Q: The target is Bacteriocin-protection protein from unclassified Devosia, possibly one domain of it: MSTSLASDITEALRSNTAALSTFEGLPPSHKREYLDWIEQAKRDDTRQRRIAGMIERLTRATHGQA
The starting binder is an antibody Fv, its heavy chain called HC and its light chain LC: VH: QVQLVQSGAEVKKPGSSVKVSCKASGGTSSSISISWVRQAPGQGLEWMGWISTVIEEENYAQKFQGRVIITADESSNTAYMELNSLKSEDTAVYYCAKKGHYYDGGGYLGSIKGLGIWGQGTMVTVSS VL: DIVLTQTPLSLPVSLGDQASISCRSSQSLLFSDGNNYLHWYLQKPGQSPKLLIYKASNRFSGVPDRFSGSGSGTDFTLKISRVEAEDLGVYFCSQSLQNSPITFGAGTKLELK

In silico complex, binder last:
Amino acid sequence: MSTSLASDITEALRSNTAALSTFEGLPPSHKREYLDWIEQAKRDDTRQRRIAGMIERLTRATHGQA
Amino acid sequence: QVQLVQSGAEVKKPGSSVKVSCKASGGTSSSISISWVRQAPGQGLEWMGWISTVIEEENYAQKFQGRVIITADESSNTAYMELNSLKSEDTAVYYCAKKGHYYDGGGYLGSIKGLGIWGQGTMVTVSS
Amino acid sequence: DIVLTQTPLSLPVSLGDQASISCRSSQSLLFSDGNNYLHWYLQKPGQSPKLLIYKASNRFSGVPDRFSGSGSGTDFTLKISRVEAEDLGVYFCSQSLQNSPITFGAGTKLELK
């Protein structure tokens, strides 16, 4: 398994223990969805907003179940 | 292997709305990541929008902004596309589609970034 | 939005011919990860599109090796080394460089002479 992540993503996860724990427990498909979303940002400010968005989602209920 | 099964053909009057469903089956994931693409008779392919329940985001092509609503229900593994204020120009086959994946031999999931899995299409006819 | 221009729009062939289809992009599709986010699809009459080539040159699962993709940046080519009857239909290029919107070329109809 590739465990290499971009340093800004790694730093954001390490700064939030709950987010890191949740991320590591995600299925590979869910991890790929987040990483693809972040990687496709053209601008750095968009990239940083998406990283923050991932952290926010990882630190609340993992899905809005109806 | 994942399959996408869409709701049946519809005939609609101008000014009405249509809601097409796309159910995923045969996969192991409950998350939904689905694009909608349409094709008018004899014409090319036109991307309408996309939804992901993982990143909790939906996006629409500018042409459809304000008329299209894409939603998803994870409990039923179903995505929906609703197109409002129908016109005769909206007569088309509507497809749902999903990105494909590959494994690199070590069990790691990679994305092909292309749409590897397509529904069978739903013909929507808009006529007076 | 990224415009994809396919040539030719119609390609008459005999079975066994080599076929070549061009896709030109209004912007480079080469991303910082070294991949070109250009894909090829075949749509046979009455069927959904099927993915043939992803990221410019990779054959999707189940695609015969007579199909090959090449190119980088703005210029891409799909080649069929020996056209068979099941290859007839419309070929589309598509780009996914931007998360939204995805765009498609107008299509190339591969048909018998």
How does this starting design sit on the target?

A: Mostly through HC, against a helical surface of the target. In CDR-H2, HC Val54 and Ile55 lie against target Tyr34, with Val54 also meeting His30 and Glu33 and Ile55 meeting Trp37. HC Ser33 and Ser52 both hydrogen-bond to target Glu33. Charge pairs surround this patch: HC Glu56 with target Arg60, and HC Lys99 and Lys113 with target Asp36. LC stays at the edge, near target Glu39, Gln40 and Lys42. Residues are numbered sequentially along each chain. Every structure here, and every verdict on binding, comes from computation; nothing has been measured at the bench.

Q: Take the mutant HC S33R/L109S. In CDR-H1, Ser33 hydrogen-bonds to target Glu33; in CDR-H3, Leu109 rests on target Pro28. Does S33R/L109S reduce the binder's affinity for the target?

A: No, predicted affinity seems to increase, so this mutant becomes the template. HC Arg33 now forms a salt bridge with target Glu33, and Ser109 sits against target Arg32. Nearby HC Ile32 also settles on Ser29, His30 and Glu33 of the target. Pairing a positive side chain with an acidic one probably helps, but the two mutations arrive together and their shares can't be separated.

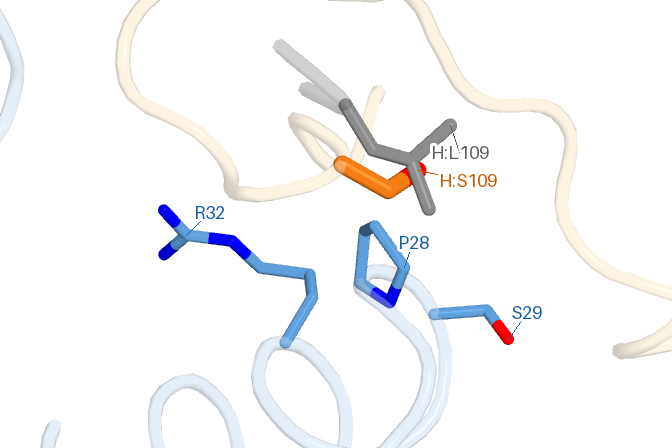
HC L109S beside target Pro28, Ser29 and Arg32, with the old side chain in gray, the new one in orange and the target's residues in blue. Throughout, dashed lines are the polar contacts of just the one model drawn; the text follows the consensus of the predictions, so the two can differ.

Q: Next is the single mutation HC S52H. Ser52, in CDR-H2, hydrogen-bonds to target Glu33. If S52H were adopted, would it be worth keeping for binding purposes?

A: No, binding is predicted to decline sharply with it, and the template stands. The model can't place His52 reliably, and serine's hydrogen bond to Glu33 is gone. The likely reason is size: histidine is much bulkier than the serine it replaces.

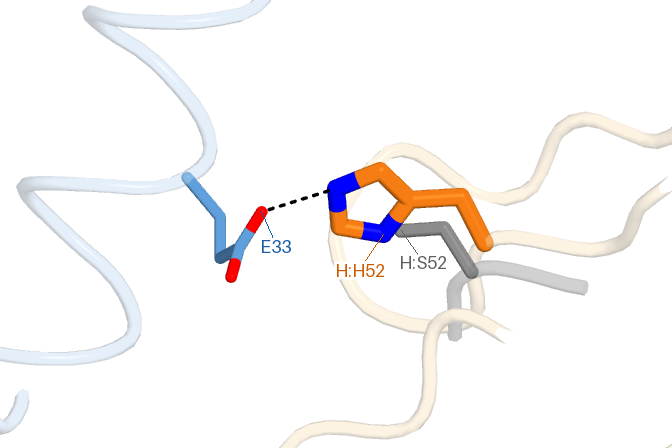
HC S52H beside target Glu33.

Q: What about HC S52H again, now joined by LC N99T? HC Ser52 still bonds to target Glu33, while LC Asn99, in CDR-L3, makes only marginal contact with target Gln40 and Arg50. In which direction does this mutant push binding?

A: Steeply downward, by prediction, so the template is unchanged. Neither His52 nor Thr99 settles into a dependable position. Since S52H alone is already predicted to do great harm, the lost serine contact probably accounts for much of this; the effect of N99T stays hidden.

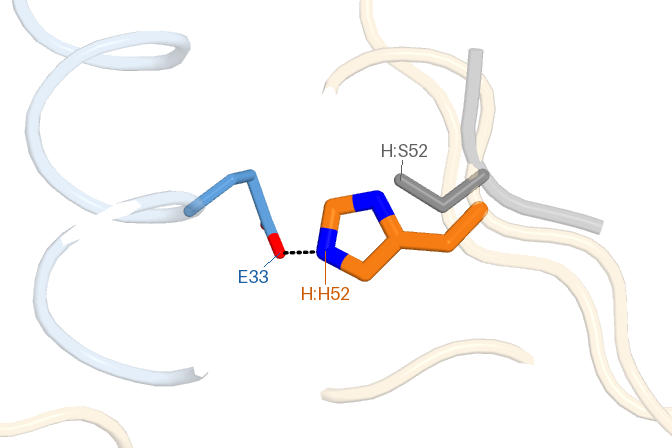
HC S52H beside target Glu33, from the mutant that also carries LC N99T.

Q: Now HC T28E/K113R. Thr28, in CDR-H1, has no steady contact with the target, and Lys113, in CDR-H3, forms a salt bridge with target Asp36. Does T28E/K113R reduce the binder's affinity for the target?

A: No, the prediction is that affinity increases, and both mutations enter the template. HC Glu28 hydrogen-bonds to target Ser29, through its side chain and backbone alike, and pairs with target Arg32. HC Arg113 lies against target Gln40, though the modelled salt bridge to Asp36 is absent here. An acidic side chain near Arg32 makes sense on charge, but neither mutation can claim the gain alone.

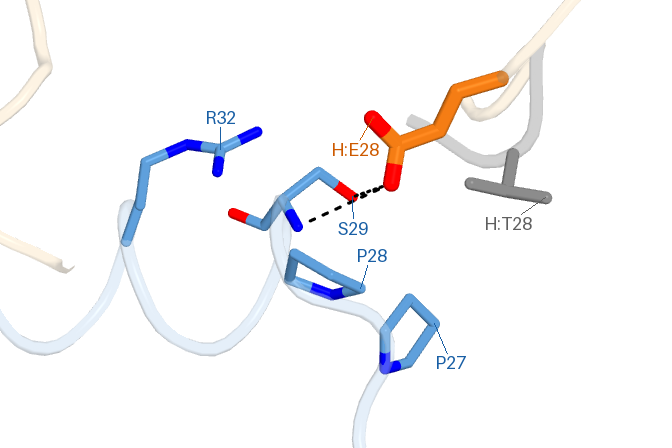
HC T28E beside target Pro27, Pro28, Ser29 and Arg32.

Q: Consider HC I32H/S109K. Ile32, in CDR-H1, rests on target Ser29 and His30; Ser109, in CDR-H3, has no steady contact in this template. If I32H/S109K were adopted, would it be worth keeping for binding purposes?

A: Not especially; predicted binding barely changes, and the template stays as it is. HC His32 lies against target His30 and Glu33, while Lys109 only grazes Arg32. One modest set of contacts replaces another, which may be why little moves. Lysine near Arg32 also offers no charge attraction.

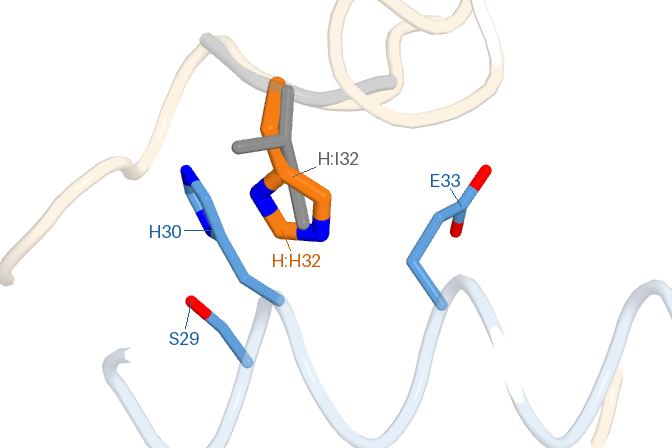
HC I32H beside target Ser29, His30 and Glu33.

Q: The mutant HC S52A/G106D returns to Ser52 and its hydrogen bond with target Glu33. Gly106, in CDR-H3, makes slight contact with target Thr3. In which direction does S52A/G106D push binding?

A: Strongly downward, according to the prediction; the template holds. HC Ala52 hardly meets Glu33, while Asp106 gains contact with target Ser2. HC Glu28 also loses its hold on Ser29. Alanine is small but has no hydroxyl, so the missing hydrogen bond is a plausible cause, though G106D may contribute.

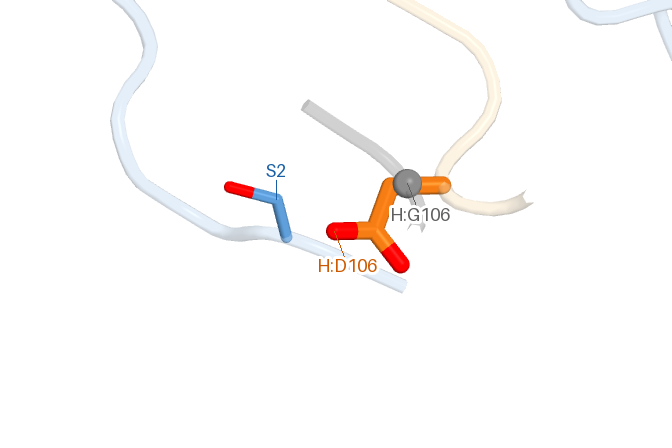
HC G106D beside target Ser2.

Q: Here a mutation falls in each chain: HC R113N with LC N99R. HC Arg113 lies against target Gln40, and LC Asn99 hydrogen-bonds to that same glutamine. Does this mutant reduce the binder's affinity for the target?

A: Yes, affinity is predicted to decrease, and the template is kept. HC Asn113 scarcely reaches Gln40, and LC Arg99 sits near target Arg50. Repulsion between those like charges, along with the shorter side chain at HC 113, may explain the loss. The mutant doesn't show which matters more.

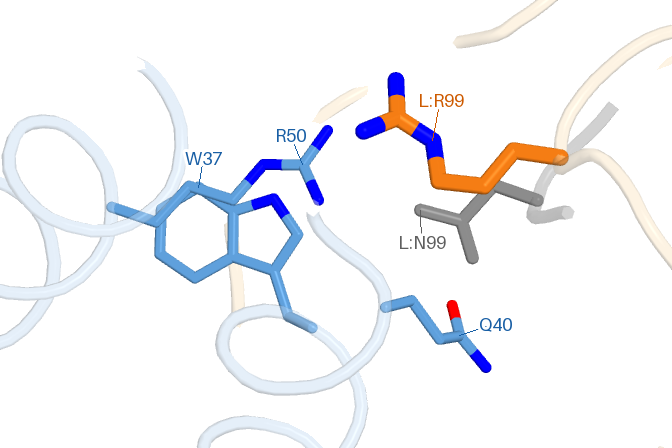
LC N99R beside target Trp37, Gln40 and Arg50.

Q: Two CDR-H1 neighbors change in HC I32P/R33L. Ile32 rests on target Ser29 and His30, while Arg33 forms a salt bridge with target Glu33. If I32P/R33L were adopted, would it be worth keeping for binding purposes?

A: No, binding is expected to decline with it, so the template remains. HC Pro32 touches Ser29 and Glu33, and Leu33 still lies against Glu33. Leucine, however, can't make a polar or charged bond with that acid, a likely part of the loss. HC Glu28 also comes away from Ser29, and proline's share is unresolved.

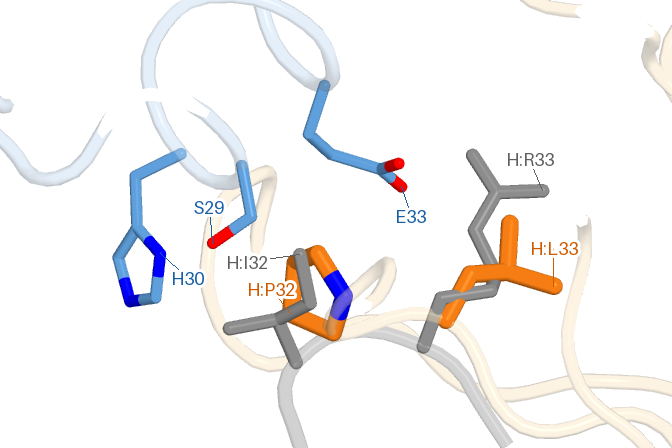
HC I32P and R33L beside target Ser29, His30 and Glu33.

Q: Now a single mutation, HC G110R. Gly110, in CDR-H3, has no steady contact with the target. In which direction does G110R push binding?

A: Upward, by prediction, and G110R joins the template. HC Arg110 hydrogen-bonds to the backbone of target Ser4 and lies along Leu35. A long side chain with a polar end probably gives this position a reach that glycine lacks. Elsewhere, HC Ser109 gains a hydrogen bond to target Arg32, while His101 gives one up.

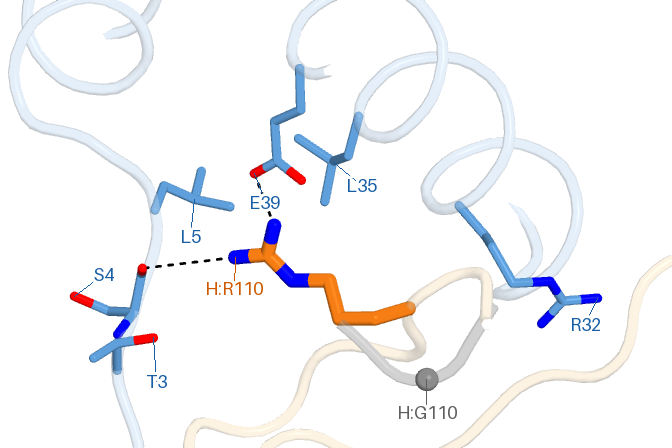
HC G110R beside target Thr3, Ser4, Leu5, Arg32, Leu35 and Glu39.

Q: In the updated template, HC Arg113 both forms a salt bridge with target Asp36 and lies against Gln40. LC Leu29, in CDR-L1, has no steady target contact. Does HC R113K with LC L29V reduce the binder's affinity for the target?

A: Yes, predicted affinity seems to decrease; the template is unchanged. HC Lys113 keeps the Asp36 salt bridge but loses Gln40, and LC Val29 still touches nothing steadily. HC Lys99 also loses its salt bridge with target Glu33. Arginine's larger polar head group may serve HC 113 better than lysine's, but this pair alone doesn't prove it.

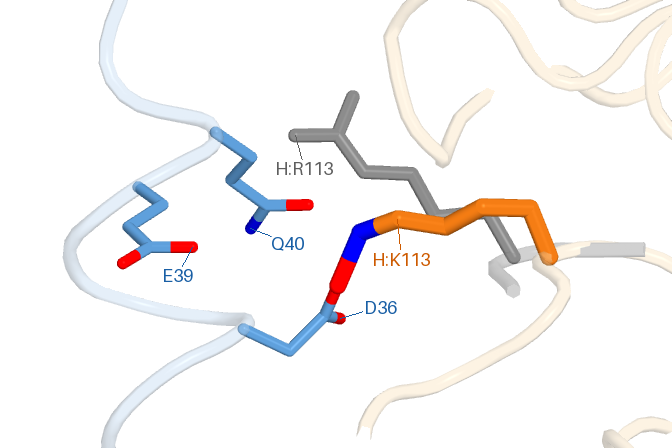
HC R113K beside target Asp36, Glu39 and Gln40, from the mutant that also carries LC L29V.

Q: Then test HC R113K by itself, with Arg113 again bridging target Asp36 and resting on Gln40. If R113K were adopted, would it be worth keeping for binding purposes?

A: No, binding is again predicted to decline, and arginine stays in the template. Lys113 holds the salt bridge with Asp36 but not the contact with Gln40. With no other mutation present, the loss belongs to this swap: positive charge alone doesn't seem to be enough here.

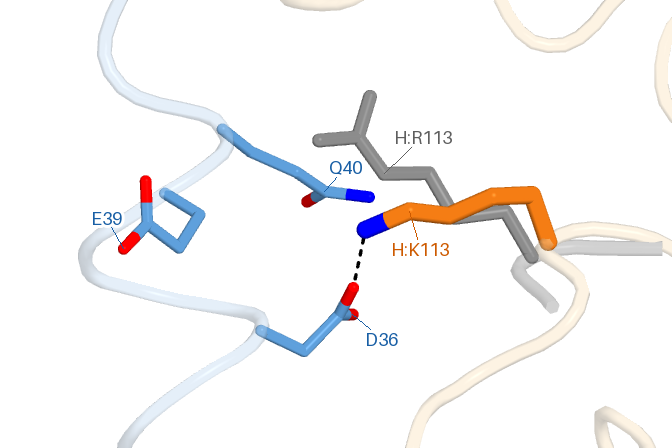
HC R113K, as a single mutation, beside target Asp36, Glu39 and Gln40.

Q: Add a second HC mutation to that one: E28T/R113K. Glu28 now rests on target Pro28, and Arg113 makes its usual contacts with Asp36 and Gln40. In which direction does E28T/R113K push binding?

A: Downward, by prediction, so neither mutation is adopted. HC Thr28 finds no steady partner, and Lys113 again keeps Asp36 while losing Gln40. R113K is predicted to weaken binding by itself, so it may explain this result; whether losing Glu28 adds to the harm is unclear.

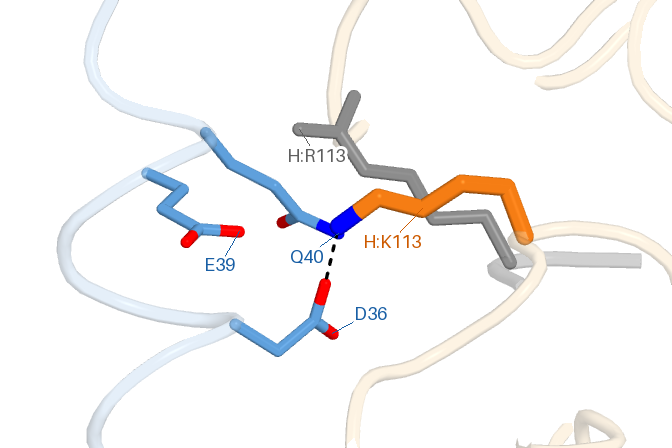
HC R113K beside target Asp36, Glu39 and Gln40, from the mutant that also carries HC E28T.

Q: Next come HC H101E and LC F31L. HC His101, in CDR-H3, rests on target Arg32; LC Phe31, in CDR-L1, lies against target Gln40 and Lys42. Does this mutant reduce the binder's affinity for the target?

A: Yes, affinity is predicted to fall a long way, and the template stands. HC Glu101 actually gains a salt bridge with Arg32, while LC Leu31 keeps Lys42 but loses Gln40. Giving up the aromatic ring may cost something, yet these contacts don't explain so large a drop, nor which mutation causes it.

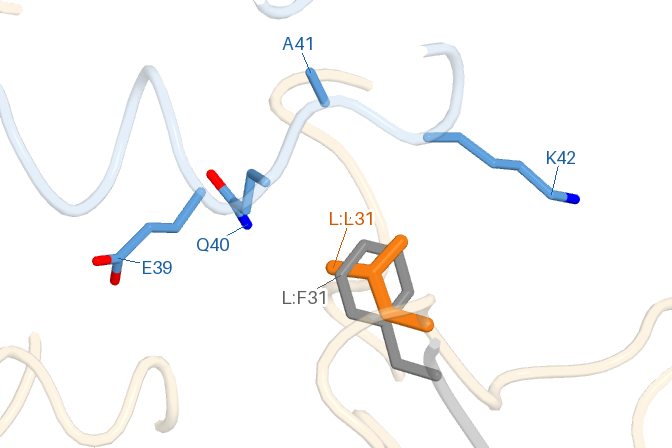
LC F31L beside target Glu39, Gln40, Ala41 and Lys42.

Q: HC R33S/G114A puts serine back at 33, where Arg33 forms a salt bridge with target Glu33. Gly114, in CDR-H3, has no steady target contact. If R33S/G114A were adopted, would it be worth keeping for binding purposes?

A: Not especially; binding is predicted to hold about level, so the template isn't replaced. HC Ser33 hydrogen-bonds to Glu33, and Ala114 remains without a steady contact. Serine's polar bond may largely stand in for arginine's charge pair.

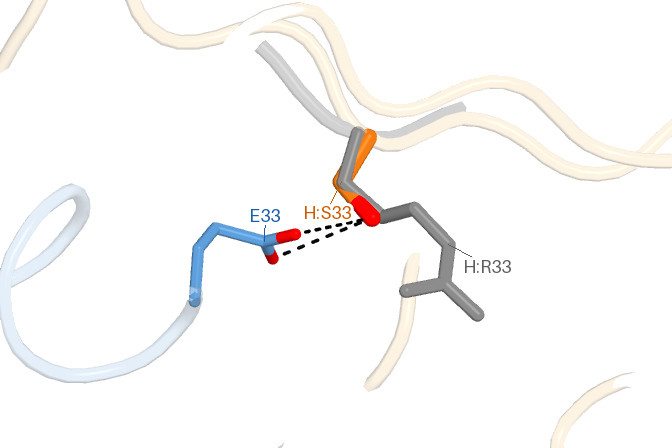
HC R33S beside target Glu33, from the mutant that also carries HC G114A.

Q: Pair HC R33S with LC L29V instead. Arg33 has the same salt bridge to target Glu33, and LC Leu29 has no steady target contact. In which direction does this mutant push binding?

A: Nowhere much; predicted binding stays put, and so does the template. HC Ser33 both hydrogen-bonds to Glu33 and lies against it, while LC Val29 has no steady contact. Again, a small polar side chain seems an adequate substitute for arginine.

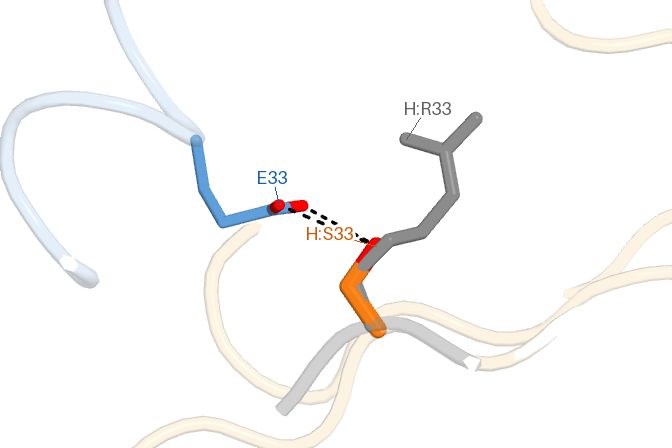
HC R33S beside target Glu33, from the mutant that also carries LC L29V.

Q: Last, HC S52F/D104T. Ser52 hydrogen-bonds to target Glu33; Asp104, in CDR-H3, has no steady target contact. Does S52F/D104T reduce the binder's affinity for the target?

A: Yes, the prediction is a large decrease, and the template survives. HC Phe52 lies against target Glu33 and Trp37, and Thr104 barely meets Thr3. Phenylalanine adds contact but can't replace serine's hydrogen bond, a likely part of the problem. D104T may also play a role.

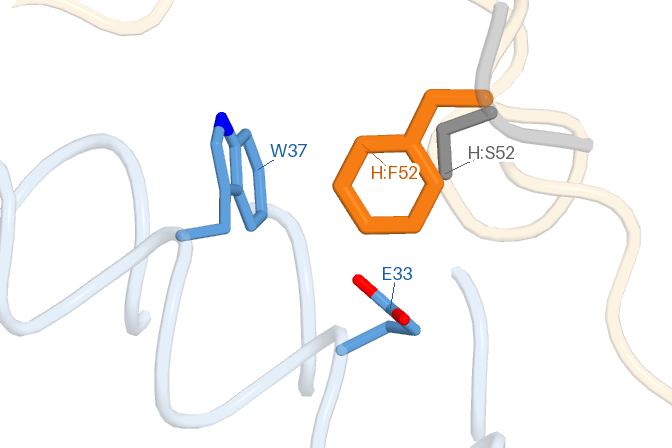
HC S52F beside target Glu33 and Trp37.

Q: Which design finishes as the best, and how does it differ from the start?

A: The template carrying HC T28E, S33R, L109S, G110R and K113R, with LC unchanged. It is predicted to bind far better than the start, though confidence in its modelled interface is only moderate. Its sequence: VH: QVQLVQSGAEVKKPGSSVKVSCKASGGESSSIRISWVRQAPGQGLEWMGWISTVIEEENYAQKFQGRVIITADESSNTAYMELNSLKSEDTAVYYCAKKGHYYDGGGYSRSIRGLGIWGQGTMVTVSS VL: DIVLTQTPLSLPVSLGDQASISCRSSQSLLFSDGNNYLHWYLQKPGQSPKLLIYKASNRFSGVPDRFSGSGSGTDFTLKISRVEAEDLGVYFCSQSLQNSPITFGAGTKLELK

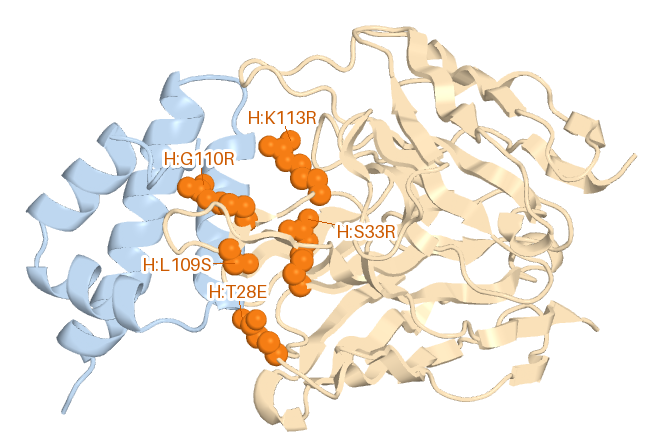
The whole final complex, with the target in pale blue, the binder in pale orange and the side chains that differ from the start as orange spheres.

Q: So what does this target want from a binder?

A: The predictions favor an HC-led interface that answers the target's charges while filling the surface around His30, Tyr34 and Trp37, where HC Val54 and Ile55 sit. HC 52 should stay serine, small and able to hydrogen-bond to Glu33: histidine alone is predicted to be very harmful, and the mutants with alanine or phenylalanine there fare as badly. HC 113 favors arginine, which reaches both Asp36 and Gln40; lysine is predicted to be weaker even as the only change. HC 110 favors arginine over glycine, for contact with Ser4 and Leu35.

Other positions allow less certainty. HC 33 seems to accept arginine or serine, both able to engage Glu33, while leucine appears only in a weaker mutant alongside I32P. Glutamate at HC 28 is plausible near Ser29 and Arg32, but its benefit is never isolated. HC 109 seems tolerant. It is prudent to keep HC His101 and LC Phe31, since changing both is predicted to be costly, and to avoid a positive charge at LC 99, near Arg50. Above all, a new contact, even a salt bridge, doesn't guarantee better predicted binding.